Fitting a nanobody to a winged helix-turn-helix domain

A surface that mixes exposed aromatic rings with hydroxyls and charges of both signs asks two things of a binder: it must cover the nonpolar patches, and it must supply partners for the polar groups it takes away from water. Such a surface was the site here, on a winged helix-turn-helix domain-containing protein from Nitrososphaerota incertae sedis, whose sequence may represent a single domain. All structures and binding effects described here were predicted by computer, not measured at the bench.

Target sequence: MVDKETERRIIQIIKEYNTTSNGITKTEVARIFAERWSTSYTTIWDYIFDLIEIGKIELRKTKKKQSRLFLPE

Starting nanobody: QVQLQESGGGLVQPGGSLRLSCAASGSSFSENLMGWYRQTPGNQRELVATILSDGYIEYADSLKGRFTISRENAENTVYLQMNSLKPEDTAIYYCKYYAEDYGLNVATYWGQGTQVTVSS

Predicted complex (target, then binder):
Amino acid sequence: MVDKETERRIIQIIKEYNTTSNGITKTEVARIFAERWSTSYTTIWDYIFDLIEIGKIELRKTKKKQSRLFLPE
Amino acid sequence: QVQLQESGGGLVQPGGSLRLSCAASGSSFSENLMGWYRQTPGNQRELVATILSDGYIEYADSLKGRFTISRENAENTVYLQMNSLKPEDTAIYYCKYYAEDYGLNVATYWGQGTQVTVSS
């Protein structure tokens, strides 16, 4: 289960990149999060996977062999 | 489905070395994370090291310098080189693979575990 503050922060990062670009990769979210809050990127990868599995964020294919994160509509 | 083939464990004397390997059969359509965890009886699995498909690495702080993680992306294979082994490194070592199914679904997979025993 992802704690609510961590969930909010992940969603915030995704929102920032959904507004003006074609989404953000899992690696980019984890690295930004780790820099902002000094957190293990492996831990954030686990949270990203949990959020995808419960449907709070979506993984969509945007380019050949590349997937990016989006908020559900 | 993803299958993980682990190897390289065994019995070794203190100060010795072992190299673990884990091969994943699966898709490589996007970035993925592979890594090693270890577990002693009565305890939770603890992170040893992880490596992203682009080569970015994280080690558990206490293990930095003695263990080296690497990967070969063409074969979805991750390696753990363990040097200067100590009795406290005795554990079951598990490979973990973060799978992505063609940009639609995700899942994590664990290997069956390989025993590493450091004893004189």

Residues are numbered sequentially along each chain, without an antibody numbering scheme. In the starting model, the nanobody's CDR1 reached target K26, T27, W45 and K65, while CDR2 lay against target S40, Y41, T42 and W45. CDR3 covered target W45, F49, I52 and L59 and made salt bridges to K26 and D46. Each variant was made from the working design, the best so far, and compared with it.

The first variant changed V to H at position 106, in CDR3, and predicted binding was greatly reduced. The valine had rested against target F49 and I52; with histidine, no reliable pose emerged. A larger, polar ring is probably a poor fit for that hydrophobic patch.

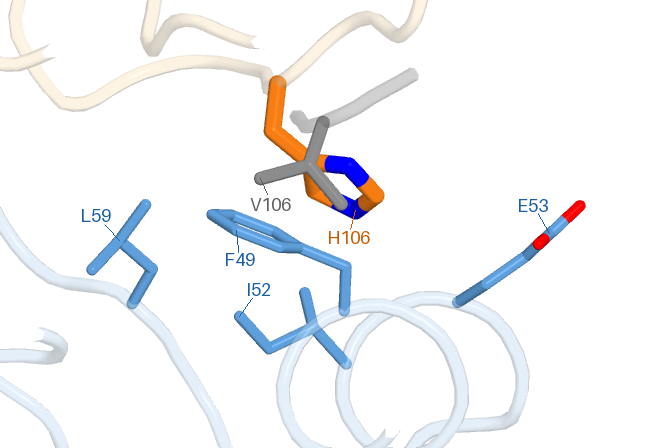
V to H at position 106 near target F49, I52, E53 and L59, with the old side chain gray, the new one orange and target residues blue. Each close-up shows one of several predicted models, with close polar atoms joined by dashes; the discussion ignores those that don't recur across predictions.

With E to D at position 58, in CDR2, the modelled interface deteriorated sharply. The glutamate had hydrogen-bonded to target S40 and T42, including the T42 backbone, and lain against S40 and Y41. The aspartate variant could not be placed with confidence. It kept the charge but was one methylene shorter, which suggests that reach mattered.

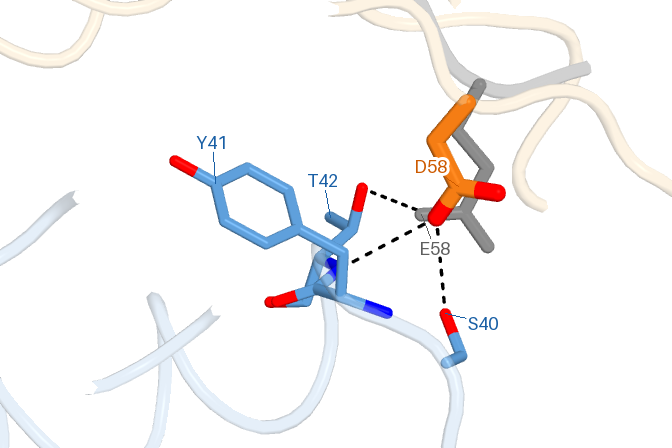
E to D at position 58, with target S40, Y41 and T42.

The substitution of E to F at position 58 scored far below the working design. Again the pose was uncertain. A phenyl ring cannot replace a carboxylate as a hydrogen-bond acceptor, and it may also have crowded target S40 and T42.

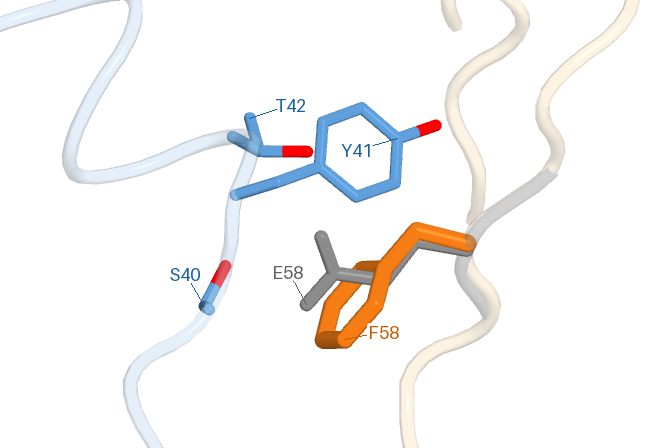
E to F at position 58, laid onto the earlier design's pose, with target S40, Y41 and T42.

Changing E to V at position 58 gave a variant expected to be a much weaker binder, with no dependable pose. Valine is short, branched and nonpolar, so it presumably left the target's hydroxyls without a partner.

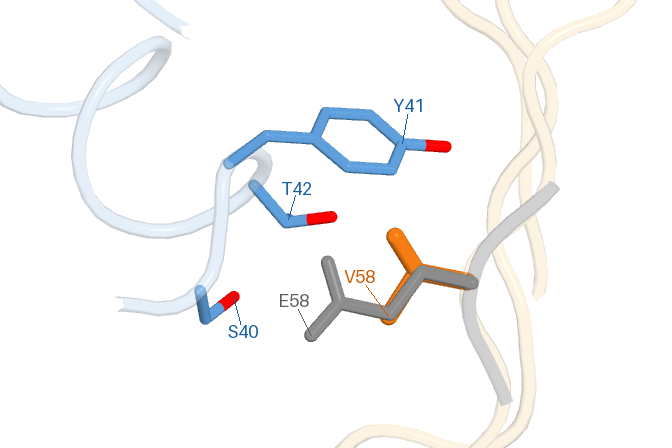
E to V at position 58, laid onto the earlier design's pose, with target S40, Y41 and T42.

For E to Q at position 58, predicted binding was heavily reduced. The complex was again unresolved, although glutamine has nearly the shape of glutamate. It trades a charged pair of acceptor oxygens for a neutral amide, so length alone seemed insufficient.

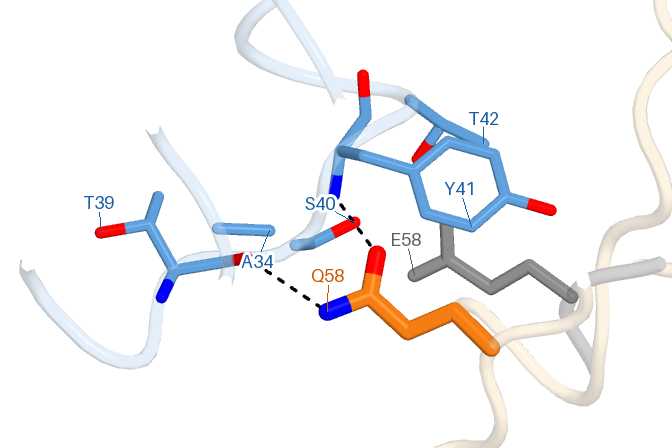
E to Q at position 58, with target A34, T39, S40, Y41 and T42.

A variant with L to Y at position 33, in CDR1, was predicted to bind far more weakly. The leucine had nestled among target Y41, T42 and W45, whereas tyrosine yielded no trustworthy arrangement. Its rigid ring may have been too bulky for that space. The starting nanobody remained the working design.

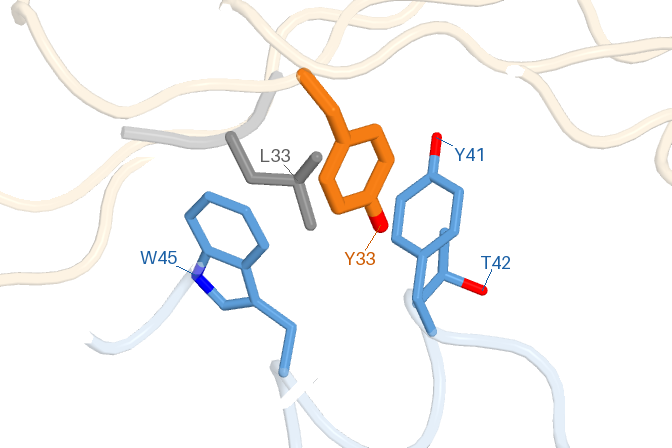
L to Y at position 33, with target Y41, T42 and W45.

With G to N at position 103, in CDR3, predicted binding was improved, and the variant became the working design. Neither residue touched the target consistently, so contacts did not explain the gain. Asparagine can adopt some backbone conformations typical of glycine while being less flexible, and may have steadied the loop.

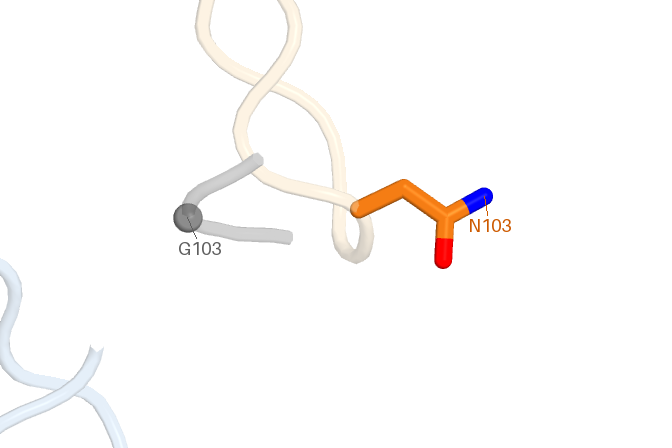
G to N at position 103, with the old binder laid onto the new pose and no target residue close enough to draw.

The substitution of D to S at position 54, in CDR2, scored above the working design and was carried forward. In the preceding model, the aspartate had formed a salt bridge with target R31; serine made no lasting contact. Binder T50 and Y56 also lost hydrogen bonds to target Y41, and Y56 lost its contact with R31. These losses did not account for the gain, but the salt bridge was evidently dispensable in the model.

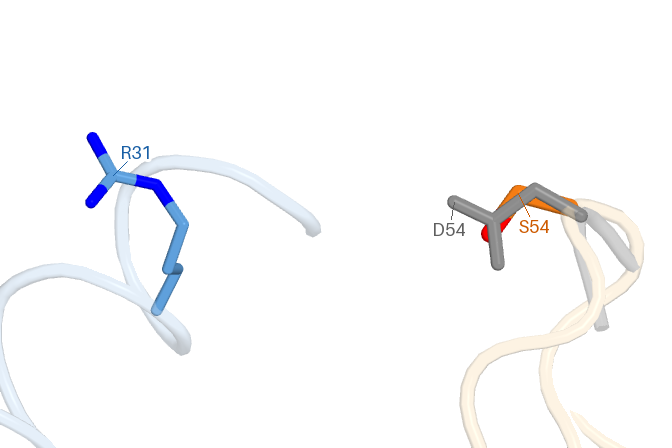
D to S at position 54, with target R31.

When T was changed to V at position 50, in CDR2, the modelled interface deteriorated severely. Valine, nearly the same shape, still touched target T42 but could not keep the threonine's hydrogen bond to it. Binder E58 also lost its bonds to target S40 and the T42 backbone, and framework residue L47 lost contact with T42. The hydroxyl seemed to help organize a wider polar network.

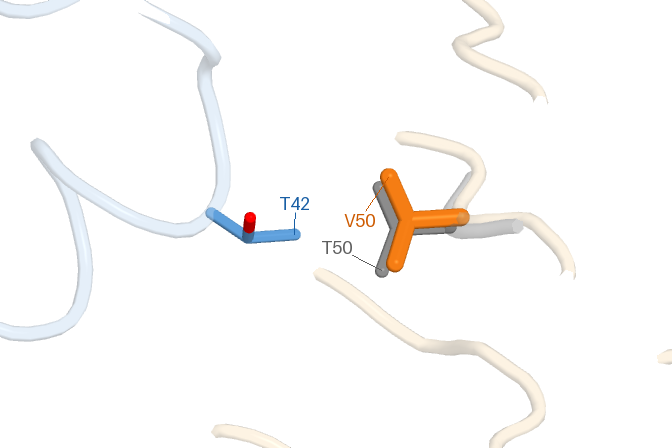
T to V at position 50, with target T42.

With Y to F at position 56, also in CDR2, predicted binding was essentially unchanged, and tyrosine was retained. Both rings lay against target Y41. In contrast to position 50, the hydroxyl here appeared to contribute little.

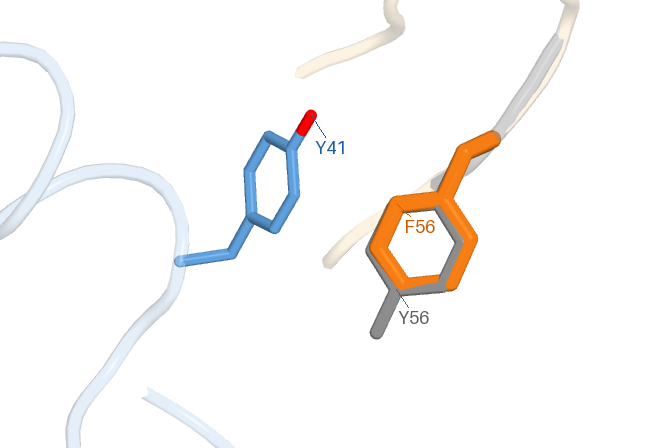
Y to F at position 56, with target Y41.

The substitution of E to F at position 58, now in the design carrying N103 and S54, scored far below the working design. The glutamate had been bonding to target S40 and T42 and the backbone of Y41 and T42. Phenylalanine again left the pose undetermined, so the gains elsewhere had apparently not made those bonds expendable.

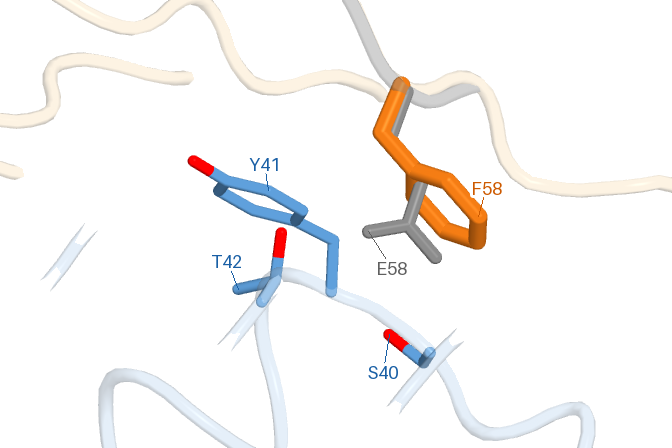
E to F at position 58, laid onto the earlier design's pose, with target S40, Y41 and T42.

A variant with L to D at position 52, in CDR2, was predicted to bind more tightly and became the working design. The leucine had contacted target T27, Y41 and W45. Aspartate kept only Y41, but now hydrogen-bonded to it. Meanwhile binder E31 gained packing and a hydrogen bond with target T25, and binder F29 left target K61, Q66 and S67. The new polar contacts plausibly outweighed the lost packing, a reminder that tyrosine offers a hydroxyl as well as a ring.

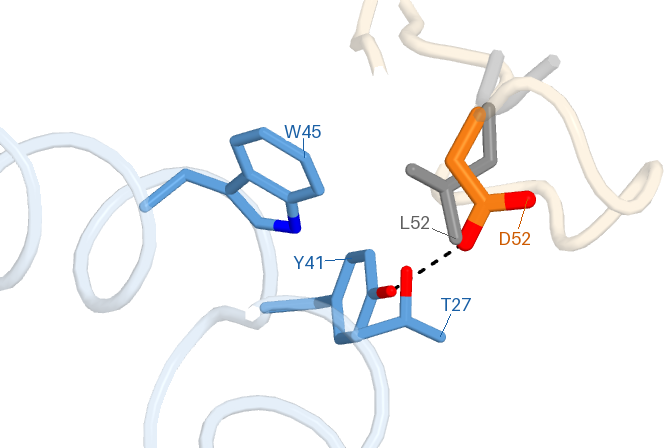
L to D at position 52, with target T27, Y41 and W45.

Changing Y to I at position 102, in CDR3, left predicted binding about the same, and the substitution was not kept. Both residues hydrogen-bonded to target K61 through the binder's backbone, an interaction that needs no aromatic ring.

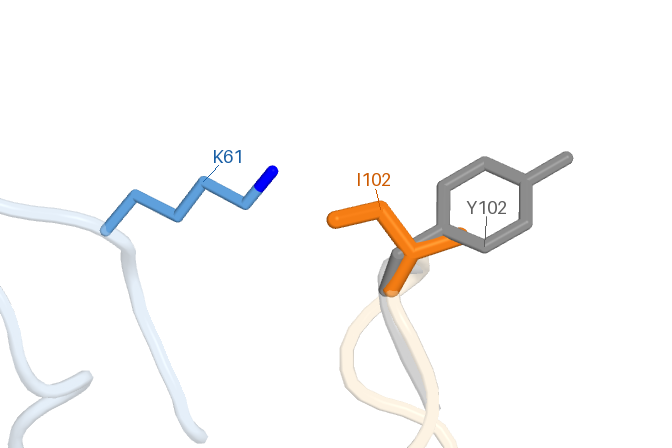
Y to I at position 102, with target K61.

The variant with L to R at position 33 was expected to be a weaker binder. Leucine had packed against target T42 and W45; arginine lay against Y41 and W45 and hydrogen-bonded to T42. Binder F29 and S30 picked up contacts around target K61, Q66 and S67, but binder T50 lost its packing with T42, and D52 its packing with Y41. The long, charged side chain probably unsettled its CDR2 neighbors.

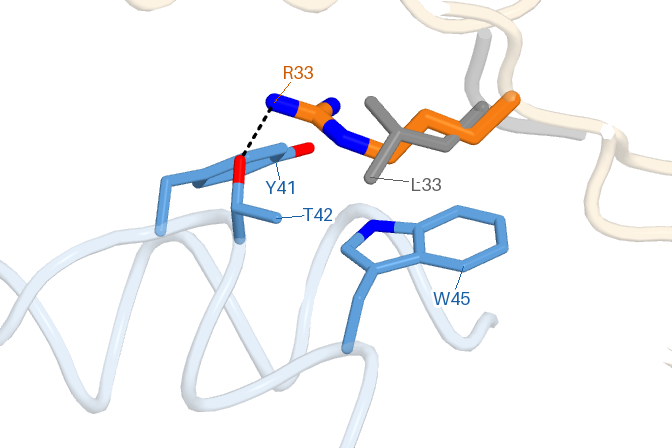
L to R at position 33, with target Y41, T42 and W45.

With Y to R at position 102, the modelled interface neither improved nor deteriorated appreciably, so tyrosine stayed. The backbone hydrogen bond to target K61 persisted, and the added positive charge made no evident difference.

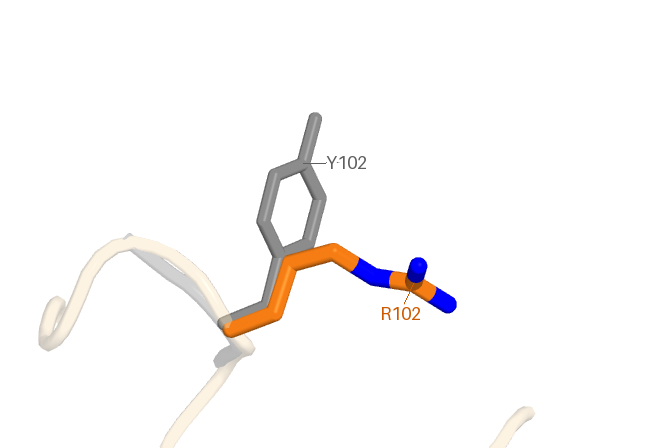
Y to R at position 102, with no target residue close enough to draw.

For L to G at position 33, predicted binding was drastically reduced. The packing on target T42 and W45 disappeared, and binder E31 lost its contacts with target T25 and its hydrogen bond to the K26 backbone. Glycine probably left a gap and loosened CDR1. Together with the tyrosine and arginine results, this pointed to a need for a medium-sized nonpolar residue.

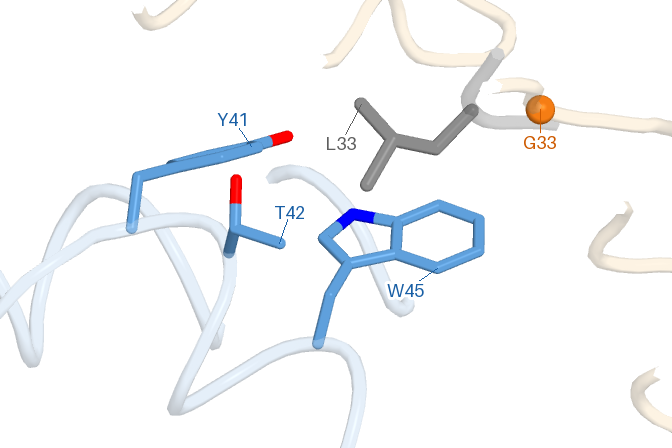
L to G at position 33, with target Y41, T42 and W45.

The substitution of E to Q at position 58, repeated in the design carrying N103, S54 and D52, scored below the working design. This time a pose was obtained. Glutamine kept its packing and backbone hydrogen bond with target Y41 but lost the bonds to S40 and T42. Binder L33 gained contact with Y41, while L47 left T42 and binder E31 lost its salt bridge and backbone bond to target K26. The amide again seemed unable to stand in for the carboxylate.

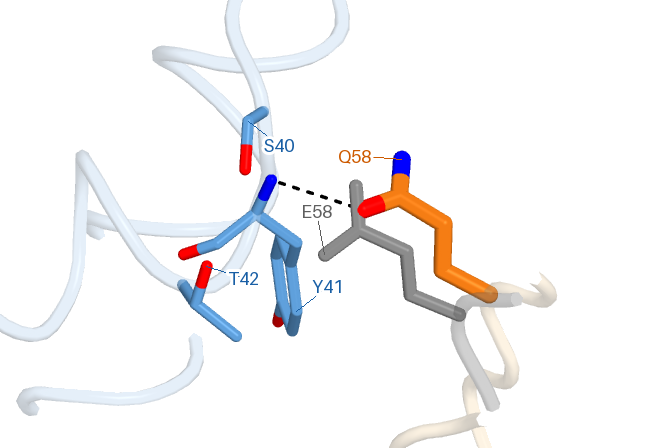
E to Q at position 58, with target S40, Y41 and T42.

With Y to H at position 102, predicted binding was effectively unchanged, and the working design stood. The backbone hydrogen bond to target K61 gave way to a glancing contact, while binder Y56 gained contact with target R31. Even that hydrogen bond therefore appeared to matter little.

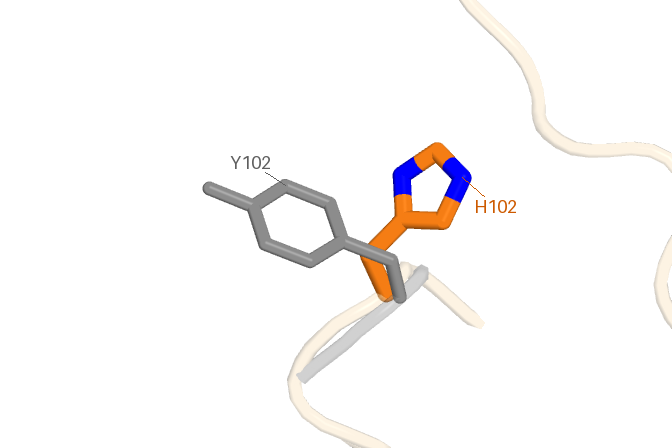
Y to H at position 102, with no target residue close enough to draw.

The best design overall combined G to N at position 103, D to S at position 54 and L to D at position 52. It scored far above the starting nanobody, and its interface was predicted with confidence.

Final nanobody: QVQLQESGGGLVQPGGSLRLSCAASGSSFSENLMGWYRQTPGNQRELVATIDSSGYIEYADSLKGRFTISRENAENTVYLQMNSLKPEDTAIYYCKYYAEDYNLNVATYWGQGTQVTVSS

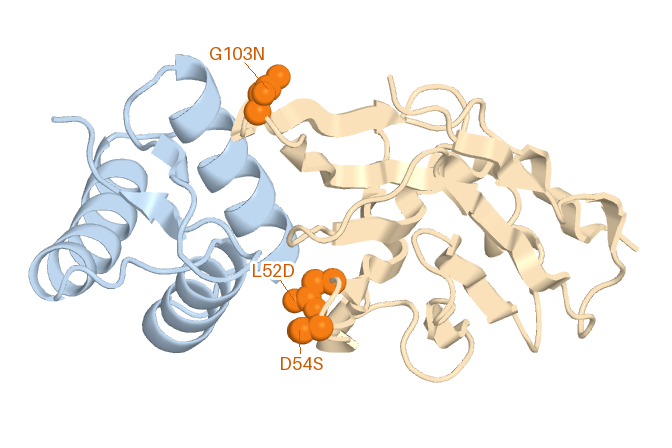
The whole final complex, with the target pale blue, the binder pale orange and side chains that differ from the start as orange spheres.

The predictions favored, above all, precise polar partners for target S40, Y41 and T42. That meant a glutamate at binder position 58, with both its length and its charge, a threonine hydroxyl at 50, and aspartate over leucine at 52. Beside these, they favored leucine at 33 against target T42 and W45, and valine over histidine at 106 against target F49 and I52. Serine was preferred to aspartate at 54 and asparagine to glycine at 103, for reasons the contacts did not reveal. Position 56 accepted either tyrosine or phenylalanine, and 102 tolerated every side chain tried.

The final model also paired binder E31 and E100 with target K26 and binder K96 with target D46. It laid binder Y98 across target W45, D46 and F49, with L104 and T108 extending the CDR3 packing, although none of these positions was varied. On the modelled evidence, the things to avoid are shortening or neutralizing the glutamate at 58, removing the hydroxyl at 50, putting a bulky, charged or missing side chain at 33, and bringing a polar ring to 106.